The target is a cyanobacterial (Cyanophyceae) response regulator with CheY-like receiver, AAA-type ATPase and DNA-binding domains, of which this sequence may be a single domain.

Target sequence: MPLILIVDDAQFTRRVICKSLQKQGYITREASNGREAIGLLDEEVPDCILLDLLMPEFDGWDVLTFLKENNYQIPVIVITADIQETSRQHCFELGAKAVINKPPKPDELNNALKKILGCTEENAR

Starting nanobody binder, numbered sequentially along the chain: QVQLVESGGGLVQAGGSLRLSCAASGSTSGINLPGWYRQAPGKQRELVATIIIRGATYYADSVKGRFTISRDNAKNTVYLQMNSLKPEDTAVYYCRHDKVSYGGTESYWGQGTQVTVSS

Co-folded model of the target and the binder:
């Protein structure tokens, strides 16, 4: 089962997303900030990261930059409360695979995950 | 349970170099996310550099290409090599270590070491 790391400083938001994904058959892990997120990469490399941009100290932009500069191949879906078009473009320049507004609609998130993870499951029948 | 001691700070001319060290002692098992922060007078503490156990690094834009974080696990010591120093680098530099796991994060800080860069 795919492992999804959810990175968001809001505990309620993380729990809602985690429960929804677990019902879809995903394994979920949580990080409450960006430093915790990059530290957890030593424990287990997730199949996808759901990443909030707006966090204190080490934010989602820092996580995206860290992943790109260190050549991680982990797909990232950005989930953010408010994003200007220029910021959306910058997310893609830093390697994000999708950008979804908070609160994420379950169908939108599920479709993005299936598209991203379907590339790794192309041989599934 | 973890004690962090910074050293290597001091006064240096612009363009000079310093090497900071952070020695960890005590219950150091599980420490996996060392980093350096700095705080200039009147400003908030900011992350300068961090490194994970697998060796991936992060640098603040203001120090990229000039500073290098590294560690020696046998000595439980983390280093910050600071080259091409500028007056803007003047700050108290703090070592931080985290124990990061799915059960949560424990954070430890050193006392700080002063770096002063004169023009």
């Amino acid at each position: 089962m795919p492992l999804i790391l959810i990175v968001d400083d809001a505990q309620f938001t993380r729990r809602v997303i985690c429960k929804s994904l677990q019902k879809q058959g995903y394994i979920t892990r949580e990080a409450s900030n960006g430093r915790e997120a990059i530290g957890l990469l030593d424990e287990e490399v997730p199949d996808c990261i759901l990443l909030d941009l707006l966090m204190p100290e080490f934010d989602g932009w820092d996580v995206l930059t860290f992943l790109k500069e260190n050549n991680y191949q982990i797909p990232v879906i950005v989930i953010t409360a408010d994003i200007q078009e220029t910021s959306r473009q910058h997310c893609f320049e830093l390697g994000a695979k999708a950008v979804i507004n908070k609160p994420p609609k379950p169908d939108e998130l599920n479709n993005a995950l299936k598209k991203i993870l379907g590339c790794t499951e192309e041989n599934a029948r | 349970q973890v004690q962090l001691v910074e050293s290597g700070g001091g006064l240096v001319q612009a363009g000079g170099s310093l090497r900071l060290s952070c020695a960890a002692s005590g219950s150091t098992s599980g420490i996996n996310l060392p980093g350096w922060y700095r705080q200039a007078p009147g400003k908030q503490r900011e992350l300068v550099a961090t490194i994970i156990i697998r060796g991936a690094t992060y640098y603040a834009d203001s120090v990229k290409g000039r500073f290098t974080i590294s560690r020696d696990n046998a000595k439980n010591t983390v280093y910050l090599q600071m080259n091409s120093l500028k007056p803007e680098d003047t700050a108290v530099y703090y070592c931080r270590h985290d124990k990061v796991s799915y059960g949560g994060t424990e954070s430890y800080w050193g006392q700080g070491t002063q770096v002063t860069v004169s023009s």

Every structure and binding outcome here is a computed prediction, and nothing was measured.

The first mutant changes the binder's arginine 54 to leucine. Arg54, in CDR2, forms a salt bridge with the target's Asp42 and hydrogen bonds to the backbone of target Leu41 and Asp42. With this substitution, what we see is steady predicted binding, so the starting design remains the running best. Leu54 still rests against Asp42 and keeps a backbone hydrogen bond to it, which suggests that the charge is dispensable.

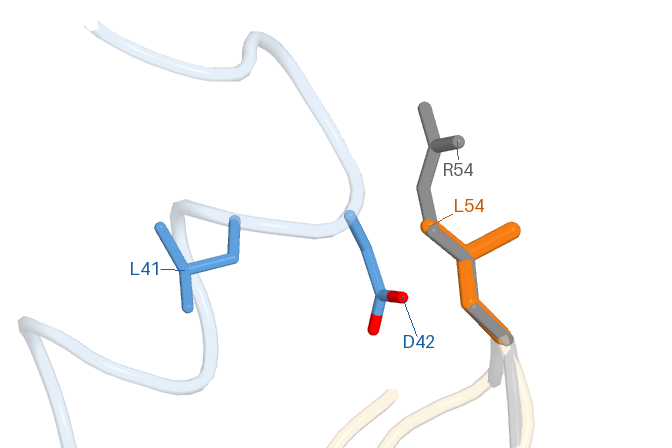
Arginine 54 to leucine beside target Leu41 and Asp42, with the old side chain in gray, the new one in orange and target residues in blue. Only one of the repeated predictions is pictured each time, with dashes for its possible hydrogen bonds; the text goes by what most predictions agree on, which may be fewer bonds.

Next is tyrosine 102 to glutamine, in the binder's CDR3, where the ring lies against target Arg29, Leu40 and Glu43. The modeled complex suggests that this leaves binding about the same, and it is not kept. Gln102 has no lasting contact with the target, so the ring's packing seems to add little.

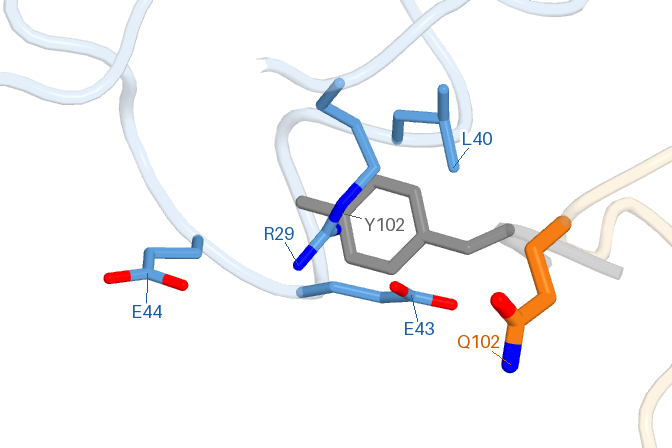
Tyrosine 102 to glutamine, with target Arg29, Leu40, Glu43 and Glu44.

In CDR2, the binder's tyrosine 58 goes to valine. Tyr58 packs against the target's Phe58, Asp62 and Phe66 and hydrogen bonds to Asp62. There is reason to expect that this makes binding much weaker, and it is dropped. The mutant has no reliable docking position. Valine probably cannot span the aromatic patch, and it has no hydroxyl to offer Asp62.

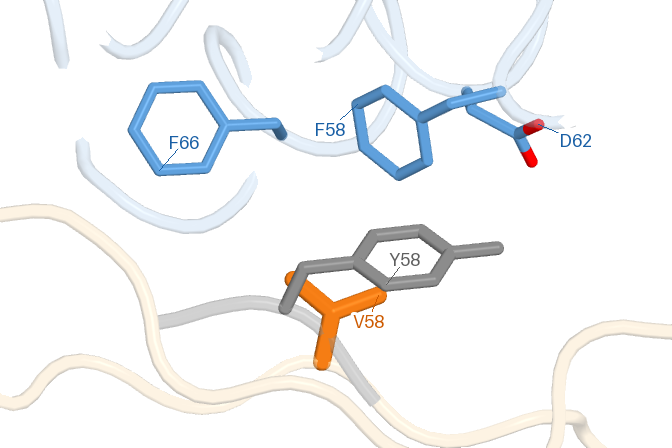
Tyrosine 58 to valine, with target Phe58, Asp62 and Phe66.

Another mutant takes binder tyrosine 58 to proline, replacing the same ring between the target's phenylalanines and Asp62. The predicted verdict for binding is severe impairment, and Tyr58 stays. Again the complex is too uncertain to read. Proline may distort the backbone, but the simpler inference, which also covers valine, is that the tyrosine side chain matters.

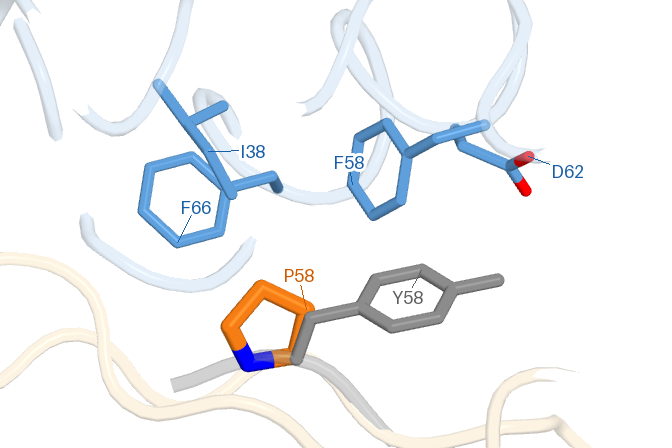
Tyrosine 58 to proline, laid onto the earlier design's pose, with target Ile38, Phe58, Asp62 and Phe66.

One position earlier in CDR2 comes threonine 57 to leucine. The binder's Thr57 makes a backbone hydrogen bond to target Asn70. If we introduce leucine, we see far looser predicted binding, and it is set aside. No dependable complex emerges. A backbone contact does not explain this dependence on the side chain, though threonine may help hold CDR2 in shape.

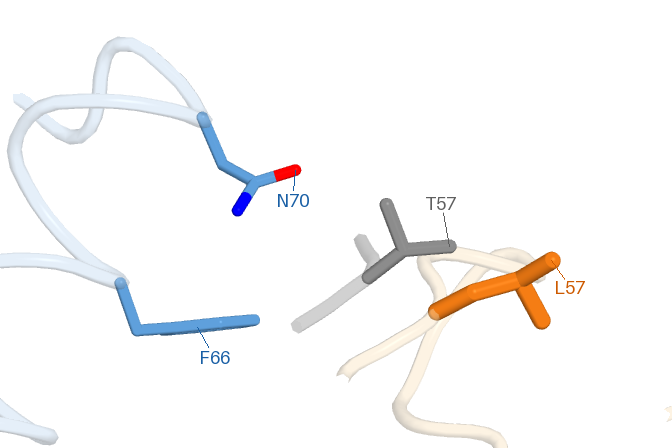
Threonine 57 to leucine, with target Phe66 and Asn70.

The binder's isoleucine 52 now changes to threonine. Ile52, in CDR2, sits against Ile38, Asp42 and Phe66 on the target's helices. The modeled complex suggests that this tightens binding, and the mutant becomes the running best. Thr52 keeps only the Phe66 packing, and binder Arg54 loses its backbone hydrogen bond to Asp42. These losses do not account for the gain, but a smaller, polar residue may be easier to accommodate beside the aspartate.

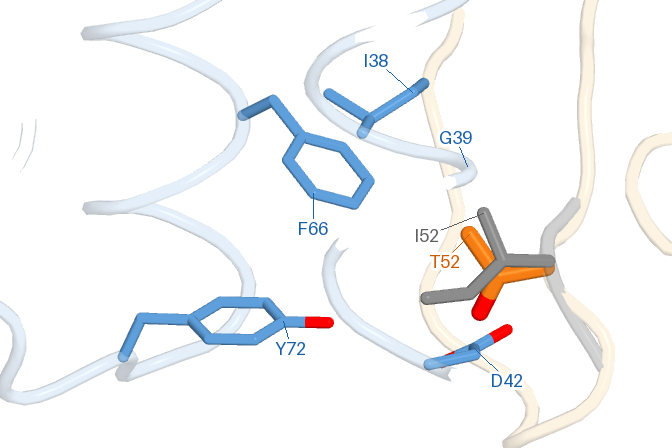
Isoleucine 52 to threonine, with target Ile38, Gly39, Asp42, Phe66 and Tyr72.

With Thr52 in place, binder arginine 54 to leucine is tried again. Arg54 here packs against target Asp42, forms a salt bridge with it and hydrogen bonds to its backbone. There is reason to expect that binding becomes neither stronger nor weaker, so the running best stands. Leu54 touches Asp42 and bonds to it through its own backbone, apparently a fair exchange for the salt bridge.

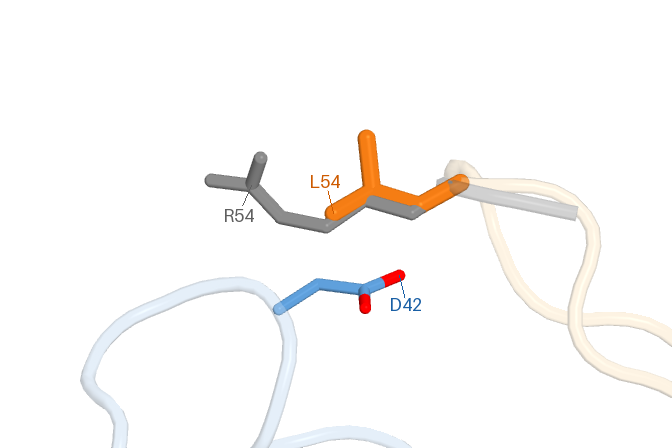
Arginine 54 to leucine, with target Asp42.

A combined mutant carries asparagine 32 to arginine, alanine 56 to isoleucine and valine 100 to tryptophan. In CDR1, Asn32 only grazes target Gly39 and Asp42. In CDR2, Ala56 nestles against target Phe66, Asn70 and Tyr72, and in CDR3, Val100 meets target Glu36, Gly39 and Leu40. The predicted verdict is a large impairment, and none is kept. The binder finds no convincing placement. Each substitution adds bulk, so crowding is plausible, but none can be singled out.

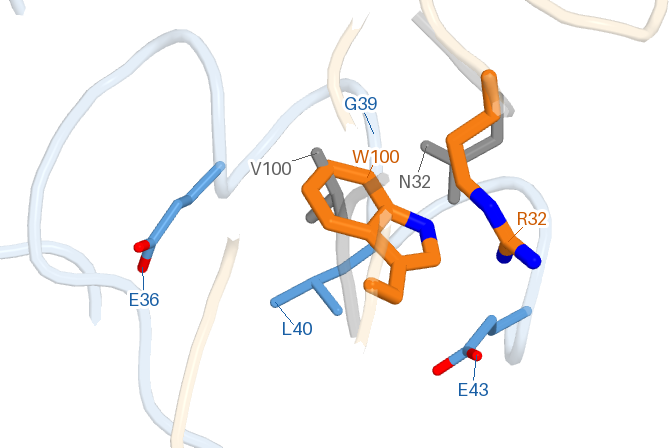
Valine 100 to tryptophan and asparagine 32 to arginine, laid onto the earlier design's pose, with target Glu36, Gly39, Leu40 and Glu43.

The next mutant combines proline 34 to methionine, arginine 54 to leucine and glycine 104 to serine. Pro34 in CDR1 and Gly104 in CDR3 make no consistent target contact, while Arg54 pairs with target Asp42. If we introduce these, we see tighter predicted binding, and all three enter the running best.

Met34 stays clear of the target, Leu54 again lies on Asp42, and Ser104 makes a backbone hydrogen bond to target Glu36. Binder Thr52 gains a hydrogen bond to Asp42, while binder Leu33 loses its backbone bond to target Arg35 and Val100 leaves target Gly39. Since Leu54 alone was neutral, the gain probably involves Met34, Ser104 or the combination, perhaps through a shift in the loops.

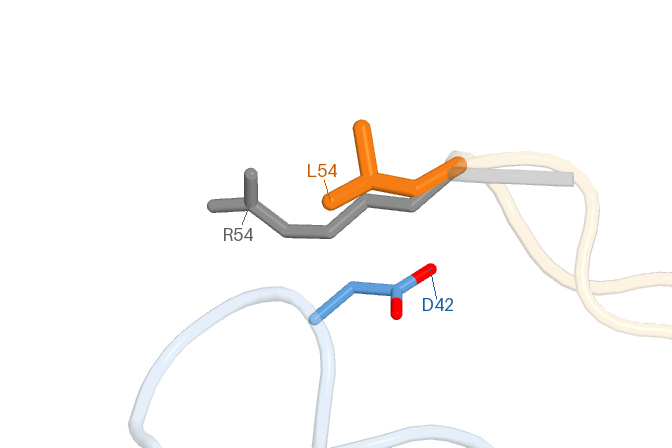
Arginine 54 to leucine, with target Asp42.

The binder's leucine 54 then goes to valine. Leu54 has packing and a backbone hydrogen bond with target Asp42. The modeled complex suggests no real change in binding, and leucine stays. Val54 keeps the packing, but binder positions 53 and 54 both lose their backbone bonds to Asp42. Binder Val100 picks up contact with target Gly39, and binder Thr105 with Glu36, which may compensate.

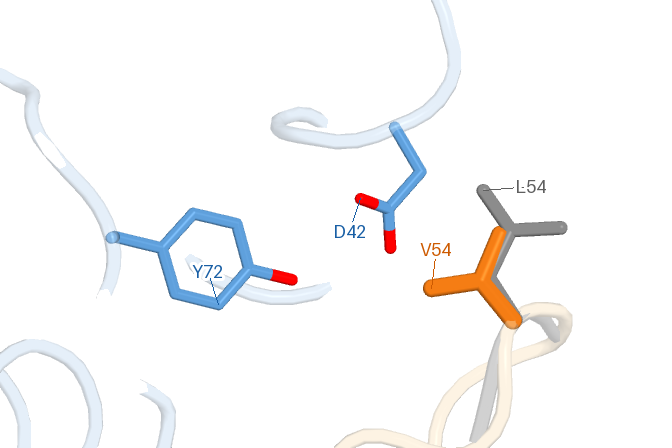
Leucine 54 to valine, with target Asp42 and Tyr72.

Beside it in CDR2, isoleucine 53 changes to arginine. The binder's Ile53 engages the target only through a backbone hydrogen bond to Asp42. There is reason to expect that this makes binding stronger, and it becomes the running best. Arg53 keeps that bond, packs against Asp42, hydrogen bonds to its backbone and forms a salt bridge with target Glu43. A long, positive side chain likely suits this acidic end of the helix.

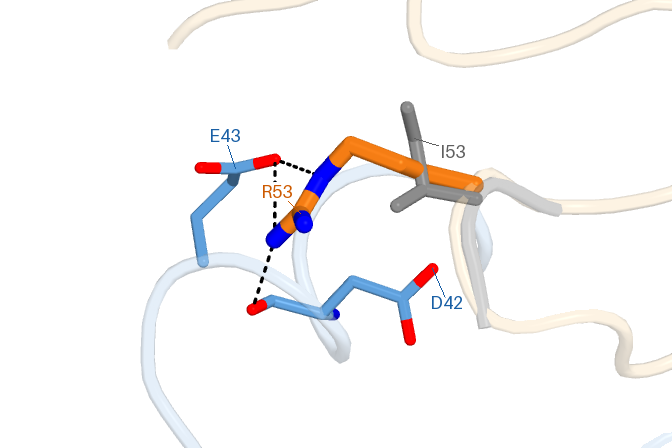
Isoleucine 53 to arginine, with target Asp42 and Glu43.

Threonine 52 to lysine, arginine 53 to asparagine and valine 100 to tyrosine come together. Binder Thr52 bonds to target Asp42 and touches Phe66, Arg53 engages Asp42 and Glu43, and Val100 rests on Glu36 and Leu40. The predicted verdict is heavy impairment, and the mutant is discarded. It has no trustworthy binding arrangement. Crowding at 52 or 100 and loss of the salt bridge at 53 are all possible causes.

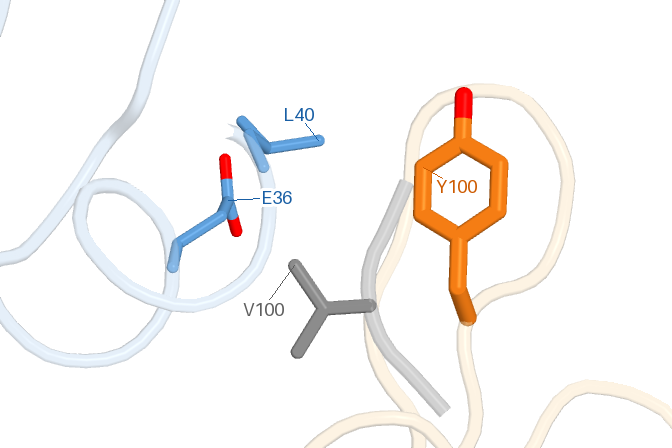
Valine 100 to tyrosine, laid onto the earlier design's pose, with target Glu36 and Leu40.

In CDR1, the binder's leucine 33 goes to isoleucine. Leu33 lies along the target helix at Arg35, Ile38 and Gly39. If we introduce the isomer, we see steady predicted binding, and it is not carried forward. Ile33 gives up Ile38, but binder Thr52 now reaches that residue and Val100 reaches Gly39, so the packing seems merely redistributed.

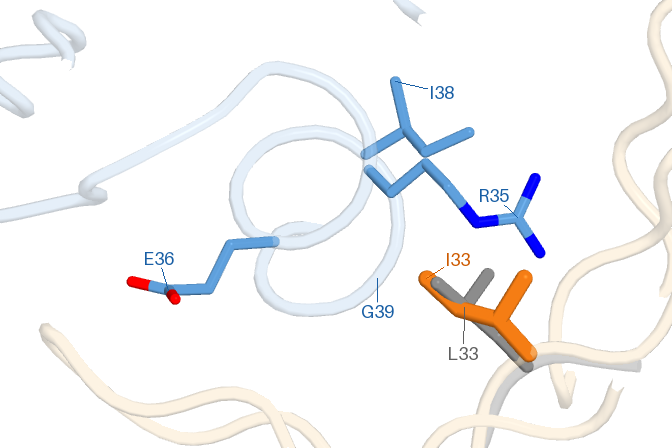
Leucine 33 to isoleucine, with target Arg35, Glu36, Ile38 and Gly39.

Leucine 33 to isoleucine returns with arginine 53 to tyrosine and arginine 96 to glutamine. Binder Leu33 touches target Arg35, Ile38 and Gly39, and Arg53 holds Asp42 and Glu43. Arg96, in CDR3, forms a salt bridge with target Glu57 but also presses against the like-charged Arg35. The modeled complex suggests that this set loosens binding, so the running best is unchanged.

The contacts around Ile33 shift as before. Tyr53 keeps only the backbone bond to Asp42, and Gln96 hydrogen bonds to Arg35 but loses Glu57. As Ile33 alone was neutral, losing one or both salt bridges probably outweighs any relief of charge repulsion.

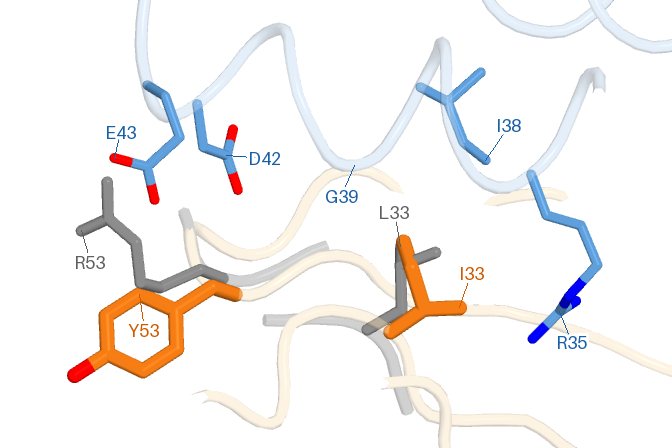
Leucine 33 to isoleucine and arginine 53 to tyrosine, with target Arg35, Ile38, Gly39, Asp42 and Glu43.

Within CDR2, a mutant combines threonine 52 to lysine, arginine 53 to lysine and tyrosine 58 to phenylalanine. Thr52 contacts target Asp42 and Phe66, and Arg53 contacts Asp42 and Glu43. Tyr58 covers target Phe58, Asp62, Thr65 and Phe66 and hydrogen bonds to Asp62. There is reason to expect much weaker binding, and nothing is kept. The docking is too uncertain to interpret. Lys52 now appears in two sharply weakened mutants and is a suspect, but the missing hydroxyl at 58 or the change at 53 could also be responsible.

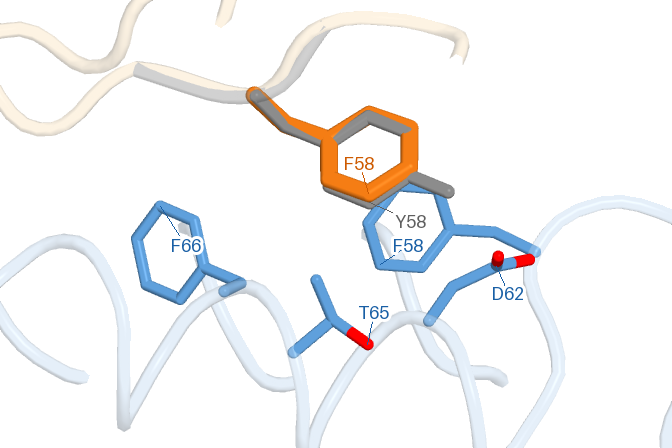
Tyrosine 58 to phenylalanine, laid onto the earlier design's pose, with target Phe58, Asp62, Thr65 and Phe66.

In CDR3, the binder's threonine 105 goes to alanine. Thr105 hydrogen bonds to target Glu36. The predicted verdict is essentially no change, and threonine stays. Ala105 simply touches Glu36, binder Gly103 and Ser104 lose their backbone bonds to it, and Tyr102 gains packing on target Glu44. The hydrogen bonds to Glu36 appear to carry little weight.

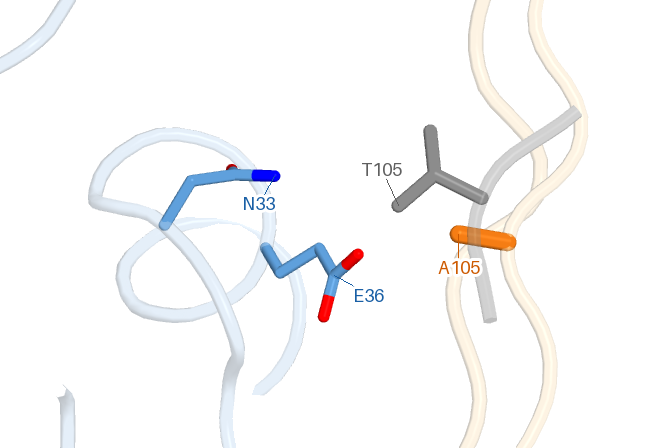
Threonine 105 to alanine, with target Asn33 and Glu36.

Binder threonine 105 to serine keeps a hydroxyl at the position that bonds to target Glu36. If we introduce it, we see steady predicted binding, and the running best holds. Ser105 packs against Glu36 without the hydrogen bond, which agrees with alanine in suggesting that the bond is optional.

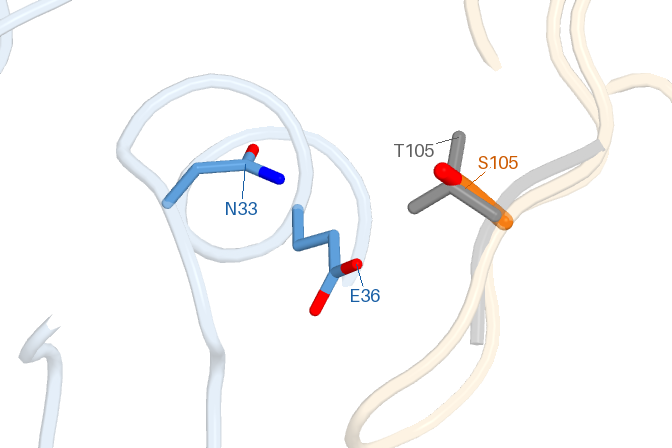
Threonine 105 to serine, with target Asn33 and Glu36.

A CDR3 mutant carries tyrosine 102 to glutamine, glycine 103 to arginine and serine 104 to aspartate. Tyr102 lies on target Arg29 and Leu40 and hydrogen bonds to Glu44, while Gly103 and Ser104 make backbone bonds to target Glu36. The modeled complex suggests that binding is about unchanged, and the set is not adopted. Gln102 retains only Arg29, and Arg103 and Asp104 make no persistent contact. Binder Asn32 gains a hydrogen bond to target Glu43 and Val100 touches Gly39, so either these compensate or this stretch contributes little.

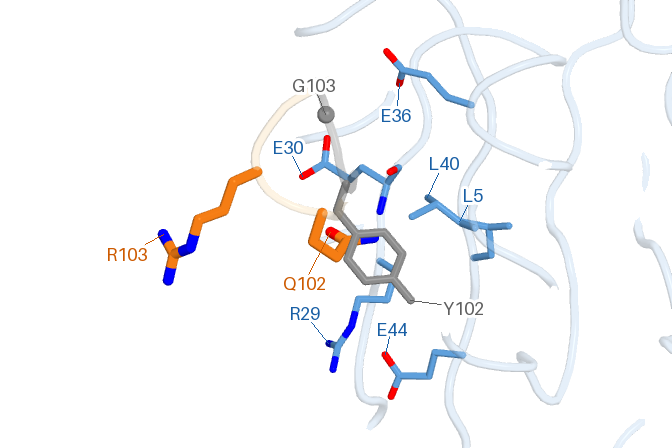
Tyrosine 102 to glutamine and glycine 103 to arginine, with target Leu5, Arg29, Glu30, Glu36, Leu40 and Glu44.

The overall best carries proline 34 to methionine, isoleucine 52 to threonine, isoleucine 53 to arginine, arginine 54 to leucine and glycine 104 to serine. It is predicted to bind far better than the starting design, with a confidently modeled interface.

Final sequence: QVQLVESGGGLVQAGGSLRLSCAASGSTSGINLMGWYRQAPGKQRELVATITRLGATYYADSVKGRFTISRDNAKNTVYLQMNSLKPEDTAVYYCRHDKVSYGSTESYWGQGTQVTVSS

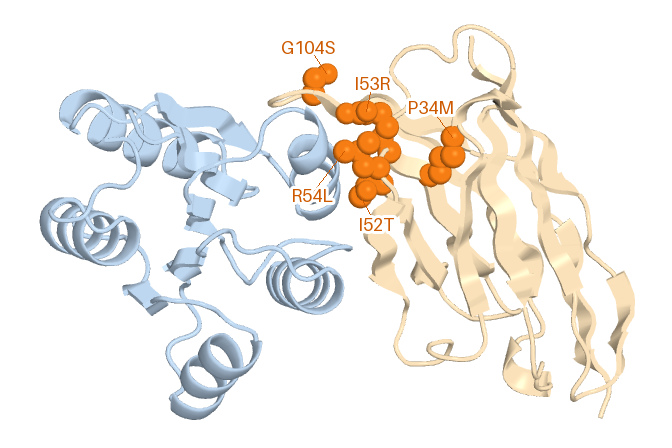
The whole final complex, with the target in pale blue, the binder in pale orange and the side chains that differ from the start as orange spheres.

Against this target, the predictions favor an interface led by CDR2. They favor tyrosine at binder position 58, covering target Phe58 and Phe66 and bonding to Asp62, and threonine at 57. Position 52 suits a small, polar threonine beside target Asp42, and 53 suits an arginine that reaches target Glu43. Position 54 accepts arginine, leucine or valine. Met34 and Ser104 belong to a favored combination, though their separate roles are unknown.

The modeled interface also surrounds target Arg35 with hydrogen bonds from binder Tyr37 and Thr50 and a salt bridge from Asp98, none of them varied here. Binder Leu33 or Ile33 supplies nearby hydrophobic packing, and Arg96 pairs with target Glu57. Binder positions 102 to 105 tolerate the changes tried.

The predictions disfavor valine or proline at binder position 58 and leucine at 57. With less certainty, because these came only in combinations, they also argue against lysine at 52, large aromatics at 100, added bulk at 32 and 56, and giving up the arginines at 53 and 96.